# Editing a nanobody against a Streptomyces ANTAR domain-containing protein

The target is an ANTAR domain-containing protein from Streptomyces, possibly a single domain of it. Its sequence is: MRPPRPEAARLAYYLARHHDGPGSVAAACRAALQAPCSVGLTLAADAALARRISLCCDGPLADTGETLQINLGEGPCVQALQQHASVLADDLADLGTTRLWPLFAGEAQVRGIHAAFALPAASHPRFADRAGIVLSLYRDRSGPLSPADQHTARIHLEAAQLLLQAACTSAPEDDPPFLHFTPPQAVVHQAVGVIIQRHHLSADHALDRLRAHAHSRGIDLSDLAHAVVHEGLTLPD

The site consists mainly of a helix near the N-terminus, the loops flanking it, and a second helix from much later in the chain.

The starting binder is a 114-residue nanobody: QVQLVESGGGLVQAGGSLRLSCAASGSISGVLGMGWYRQAPGKQRELVAAIFSDDEIIYADSVKGRFTLSRDNAKNTVYLQMNSLKPEDTAVYYCNVLKDTFYWGQGTQVTVSS

Structure prediction before any mutation:
Amino acid sequence: MRPPRPEAARLAYYLARHHDGPGSVAAACRAALQAPCSVGLTLAADAALARRISLCCDGPLADTGETLQINLGEGPCVQALQQHASVLADDLADLGTTRLWPLFAGEAQVRGIHAAFALPAASHPRFADRAGIVLSLYRDRSGPLSPADQHTARIHLEAAQLLLQAACTSAPEDDPPFLHFTPPQAVVHQAVGVIIQRHHLSADHALDRLRAHAHSRGIDLSDLAHAVVHEGLTLPD
Amino acid sequence: QVQLVESGGGLVQAGGSLRLSCAASGSISGVLGMGWYRQAPGKQRELVAAIFSDDEIIYADSVKGRFTLSRDNAKNTVYLQMNSLKPEDTAVYYCNVLKDTFYWGQGTQVTVSS
């Protein structure tokens, strides 16, 4: 892993003054971009990409874009993590793009998202094969992300990596960085555990079952997960 | 590998002063930043002050005007002069160096009594 750029190091120290780990990165990135974008930052907390947690969002499209990908289990964020390379989807109406994530592309366009860009990185050098982060940009019109804005996004992604490392409160060798964040939505992982036990499924199959049910009923994945964990809801076989 | 040696912590009465020092050694070429974080019981680790490779210094708002960070380039050492100490400044203070990742010292306890 190459060292962070001086710009990213400086940004990381400035944002660290706010005591929320990488929680300020989305707003800082959005303010620094030349073209208007909404910005999201997602932590993928295991190698199976089964646990994805939104760390921050800024802009009118960001929560929608992040939530759709988490709920659907597909999209540019998932692809970027799997291929360890940026996904730059200039036009979500493009047929090549819809082939790879057809549900996301359709749902995103209905909600006003017409371009999406995902830049991945490891969450921590010692956990590079176990956890990653993605900085995602969303726009309400098609078109490429300029080289200047790609640079800005990459600097903020590198700062997010540093802030994740800085937020660790235990010995770095033993713990994944995400154990020391208070993620806003842990209930999905709890629901997966319930479904594993009840239906004797793998974690991936349990998560897929949960996602499929949320999508078919048109409800938010975290709301369904809350019902499974706290209200006794059982999924059909 | 980067090794960090901290010193200067201790117990002090409110309004008093302490000077922390941190010496960096080992593979220290390419260091991008060096400074101090602190962690009070039950709280997240927070930035106190840092100096970058271009000599810019930043401070947390809560310590601005009271704490001064300086660096001795010949010794690869940073110093944190802490004046007008308050009970809220009680924490374990960690030196850090940013290179390819953060490297942390073992921490030194600062306790400010009323």

Nothing here is measured: all structures and outcomes are computational predictions. Numbering is sequential along each chain and follows no antibody scheme.

The target's N-terminal helix presents Ala9, Arg10, Tyr13 and Ala16, and the later helix presents Leu162, Gln165 and Ala166. The nanobody meets them with its CDR loops and part of its framework. Each mutant is made from the working design, meaning the best so far, which at first is the starting sequence.

1. The first mutant has tyrosine in place of Asp54 and tryptophan in place of Glu56, two CDR2 acids that form salt bridges with target Arg10. Compared with the working design, it is predicted to reduce affinity sharply. The model finds no reliable placement for it. Losing both negative charges beside the arginine is a likely cause, though the added bulk may also matter, and the two edits cannot be separated. Neither is kept.

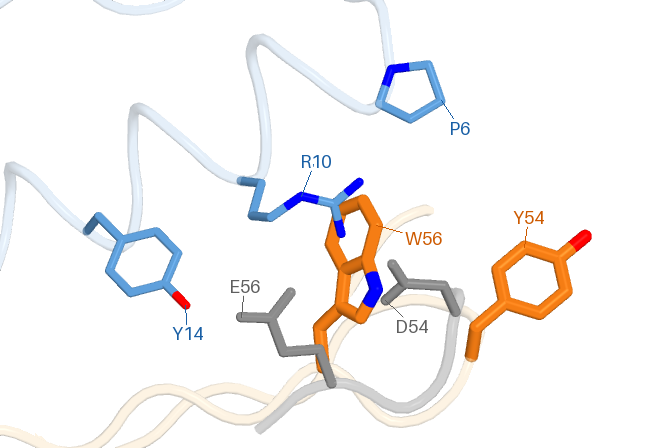
Tyrosine in place of Asp54 and tryptophan in place of Glu56, laid onto the earlier pose, with old side chains gray, new ones orange, and target Pro6, Arg10 and Tyr14 blue. In every panel, a dashed line is a polar contact in that particular model; a bond that most other predictions lack is treated as absent in the text.

2. Next is isoleucine in place of Leu98, a CDR3 residue lying against target Ala9, Tyr13 and Leu162. The computed result is a loss in affinity, so leucine stays. The pose is too uncertain to show new contacts. Isoleucine is the same size but branches nearer the backbone, which may fit poorly between the two helices.

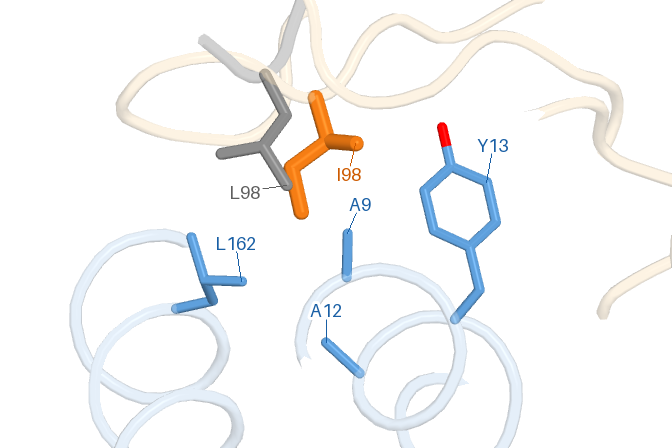
Isoleucine in place of Leu98, with target Ala9, Ala12, Tyr13 and Leu162.

3. This mutant has tyrosine in place of Phe52 in CDR2 and leucine in place of Phe102 in CDR3. The first ring rests on target Arg10 and Tyr13, the second on target Tyr13, Leu162, Gln165 and Ala166. Judged against the working design, the pair gives greatly diminished predicted binding and is dropped. No dependable pose emerges. An awkward hydroxyl at 52, reduced packing at 102, or both could be responsible.

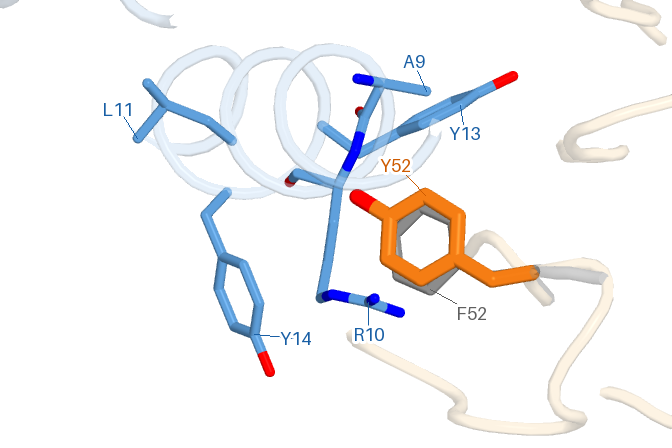
Tyrosine in place of Phe52, laid onto the earlier pose near target Arg10, Tyr13 and Tyr14.

4. Valine in place of Ile58 shortens a CDR2 side chain that touches target Tyr13. With it present, the nanobody's hold is expected to stay about the same, and the working design is unchanged. The pose shifts, bringing Val58 against target Arg10. Binder Asn96 gains a backbone hydrogen bond to target Tyr13 and binder Thr101 meets target Ala166, while binder Leu98 leaves target Leu162. These changes may roughly cancel.

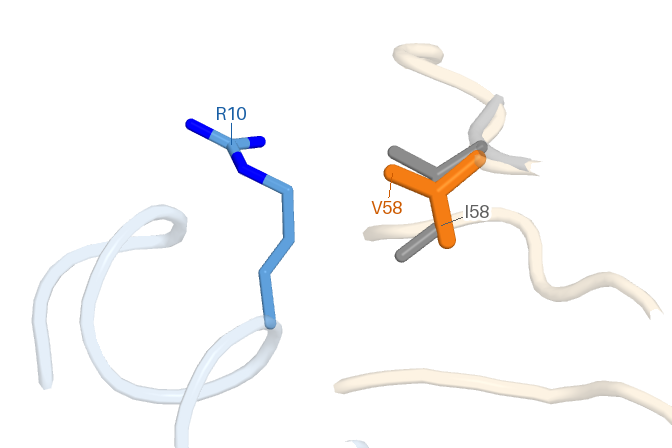
Valine in place of Ile58 beside target Arg10, with the old binder laid onto the new pose.

5. Valine in place of Phe102 removes the ring that spans target Tyr13, Leu162, Gln165 and Ala166. Swap it in and the nanobody ends up a far weaker binder in the prediction, so phenylalanine stays. There is no trustworthy pose, but valine is probably too short to cover the same surface.

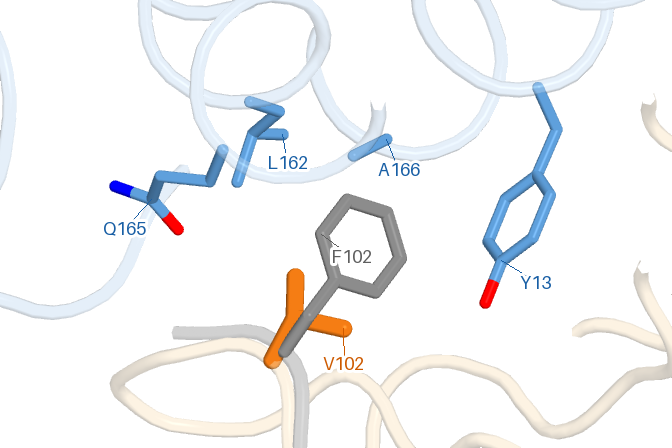
Valine in place of Phe102, laid onto the earlier pose with target Tyr13, Leu162, Gln165 and Ala166.

6. Here we have phenylalanine in place of Ala50 in CDR2 and isoleucine in place of Asp100 in CDR3. The alanine sits against target Tyr13, while the aspartate only grazes target Pro3 and Pro4. Relative to the working design, the pair is predicted to reduce affinity greatly, and both edits are discarded. The model cannot settle on a placement. A large ring at 50 could crowd the target tyrosine, but the edit at 100 may contribute too.

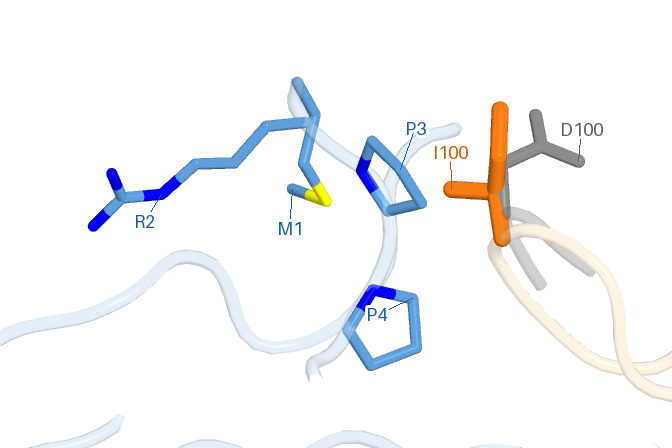
Isoleucine in place of Asp100, laid onto the earlier pose with target Met1, Arg2, Pro3 and Pro4.

7. Tryptophan in place of Leu98 enlarges the side chain that meets target Ala9, Tyr13 and Leu162. This mutant shows a large loss in computed affinity and is set aside. Its pose is uncertain. Since isoleucine also does worse here, the position seems to need leucine's shape as well as its hydrophobicity.

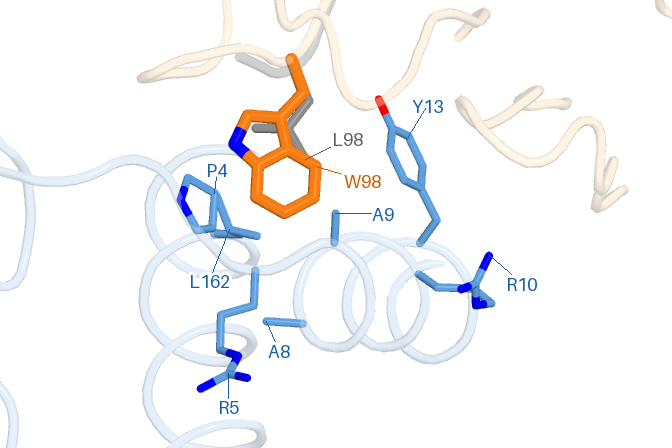
Tryptophan in place of Leu98, laid onto the earlier pose near target Pro4, Ala9, Tyr13 and Leu162.

8. This mutant combines isoleucine in place of Leu32, which touches target Pro4 and Ala9 from CDR1, with leucine in place of Asp54, a partner of target Arg10. Against the working design, it confers diminished predicted binding and is not kept. Binder Ile32 retains target Pro4 but loses Ala9, and binder Leu54 makes no lasting contact. The lost packing, the lost salt bridge or both could explain the decline.

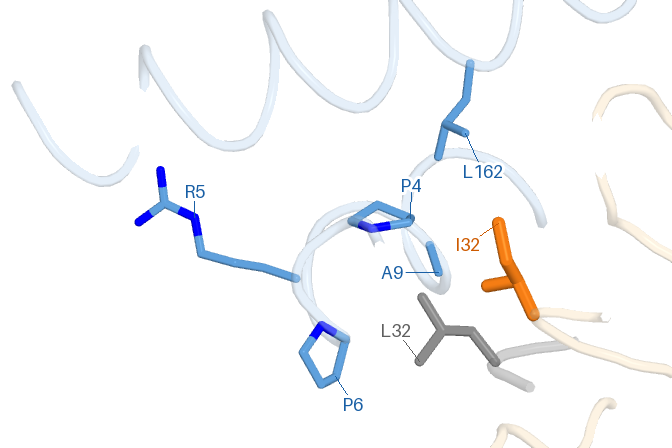
Isoleucine in place of Leu32, with target Pro4, Pro6, Ala9 and Leu162.

9. Arginine in place of Phe102 puts a positive charge where the ring meets target Tyr13, Leu162, Gln165 and Ala166. With this edit, the nanobody's hold is expected to loosen greatly, and phenylalanine is retained. No convincing pose is found. A flexible, charged side chain is probably a poor match for this largely nonpolar patch.

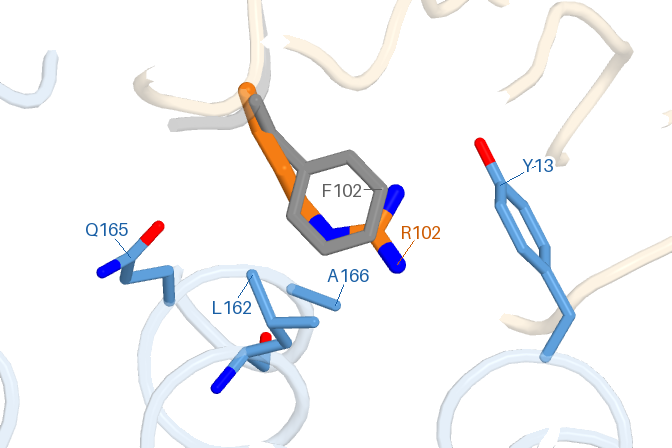
Arginine in place of Phe102, laid onto the earlier pose with target Tyr13, Leu162, Gln165 and Ala166.

10. Glutamate in place of Thr101 changes a CDR3 residue that hydrogen-bonds to target Gln165. Swap it in and the nanobody is predicted to be a far stronger binder, so this becomes the working design. Glu101 itself has no steady target contact in this model. Elsewhere, binder Leu32 and Asp100 gain packing with target Pro6 and Pro3, respectively, and binder Asp61 hydrogen-bonds to target His18. Binder Tyr37 loses target Ala16, and binder Phe102 loses target Tyr13. These contacts do not clearly explain so large a gain, though attraction between the new acid and the site's arginines might contribute.

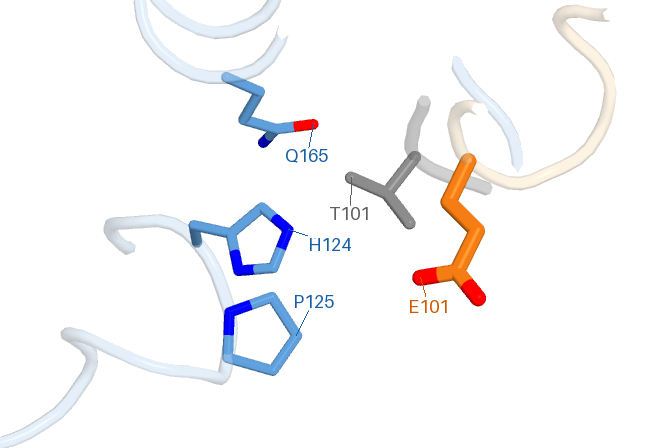
Glutamate in place of Thr101, with target His124, Pro125 and Gln165.

11. Now we have alanine in place of Gly33, a CDR1 residue that only brushes target Tyr13, and aspartate in place of Glu56, which pairs with target Arg10. Compared with the working design, the mutant is predicted to enhance affinity, and both edits are carried forward. The alanine packs against the tyrosine, and the shorter acid keeps the salt bridge. Binder Leu98 gains target Pro4, while binder Leu32 loses target Pro6 and Ala9. The added methyl may fill a small gap, or aspartate may hold the arginine with less flexibility, but neither edit is tested alone.

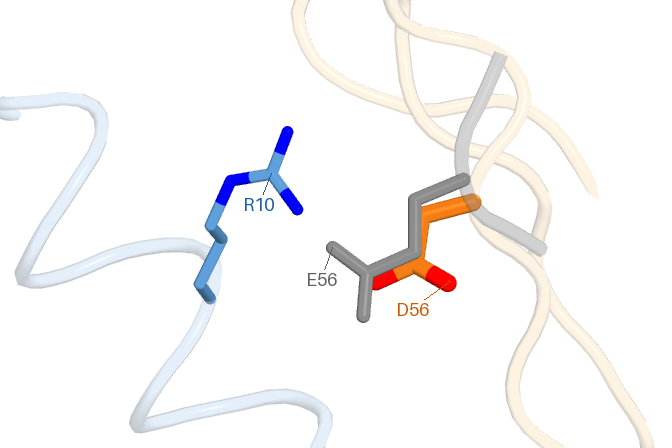
Aspartate in place of Glu56, with target Arg10.

12. Leucine in place of Phe52 replaces the ring lying on target Arg10 and Tyr13. The computed result is a gain in affinity, and the edit joins the working design. Leucine touches the same residues, so the contacts alone do not explain it. A smaller aliphatic side chain may simply fit between them more comfortably.

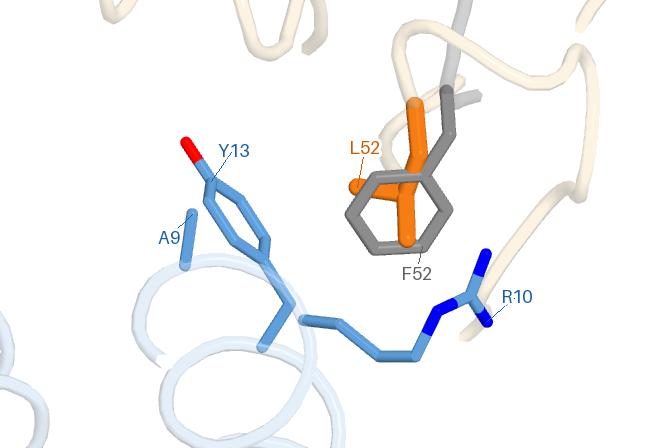
Leucine in place of Phe52, with target Ala9, Arg10 and Tyr13.

13. Threonine in place of Asp54 removes one of the acids paired with target Arg10. Judged against the working design, it confers essentially no change in predicted binding, and aspartate stays. Threonine hardly reaches the arginine. This salt bridge therefore looks dispensable here, perhaps because binder Asp56 still supplies a negative charge.

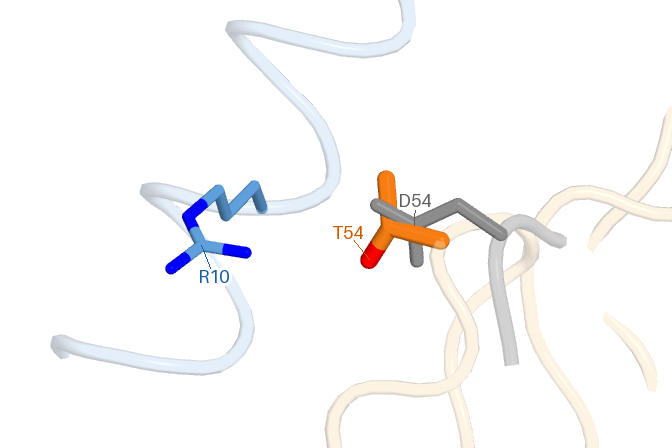
Threonine in place of Asp54, with target Arg10.

14. Glutamate in place of Phe102 puts an acid where the ring now rests on target Leu162, Gln165 and Ala166. With it present, the modelled hold loosens greatly, and the edit is rejected. The pose shifts, and Glu102 instead lies against target Arg17 and forms a salt bridge with it. That pairing apparently cannot make up for the packing lost on the later helix.

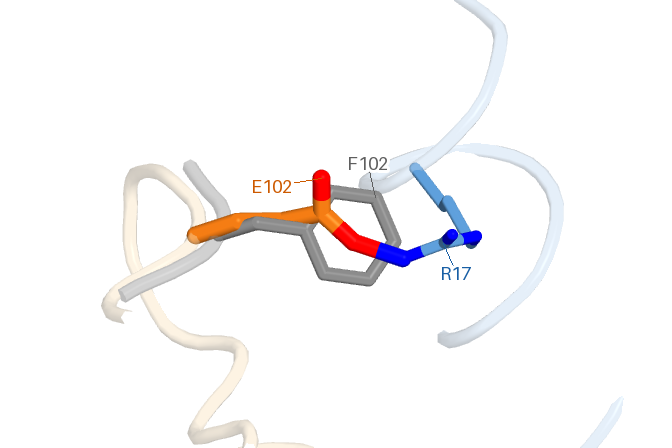
Glutamate in place of Phe102 beside target Arg17, with the old binder laid onto the new pose.

The best design overall is mutant 12, which is predicted to bind far better than the start. It carries alanine in place of Gly33, leucine in place of Phe52, aspartate in place of Glu56 and glutamate in place of Thr101. Its sequence is: QVQLVESGGGLVQAGGSLRLSCAASGSISGVLAMGWYRQAPGKQRELVAAILSDDDIIYADSVKGRFTLSRDNAKNTVYLQMNSLKPEDTAVYYCNVLKDEFYWGQGTQVTVSS

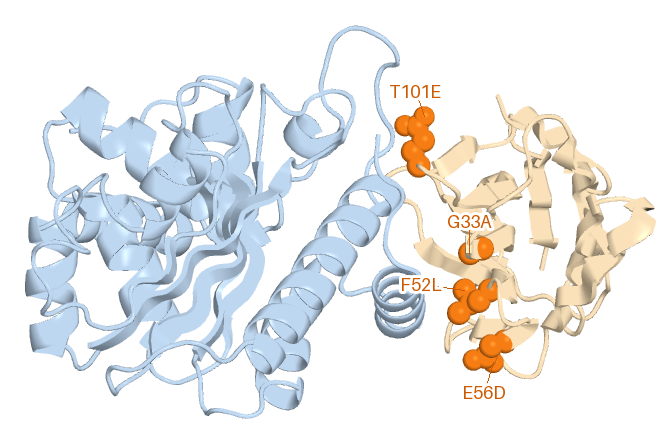
The final complex, with the target pale blue, the binder pale orange, and side chains that differ from the start as orange spheres.

This interface is modelled with confidence. Binder Glu101 now forms a salt bridge with target Arg126, a possible reason for its benefit, although that contact is not steady in mutant 10. The framework also takes part: binder Gln44 meets target Phe181, binder Arg45 hydrogen-bonds to the backbone of target Ala166, and binder Asp61 hydrogen-bonds to target Arg17 and His18.

Against this target, the predictions favor a close, mostly nonpolar enclosure of target Tyr13, made by binder Ala33, Tyr37, Leu47, Ala50, Leu52 and Ile58, with a hydrogen bond from binder Asn96. Leucine is preferred to phenylalanine at binder position 52, and valine is tolerated at 58. Against the later helix, they favor leucine at 98 and phenylalanine at 102. They also favor glutamate at 101 and an acid facing target Arg10, with threonine tolerated at 54 while 56 is aspartate.

The predictions argue against small or charged side chains at binder position 102, and against isoleucine or tryptophan at 98. Replacing both CDR2 acids with aromatics is also disfavored. Bulk at 50 deserves caution, though the evidence comes only from a double mutant.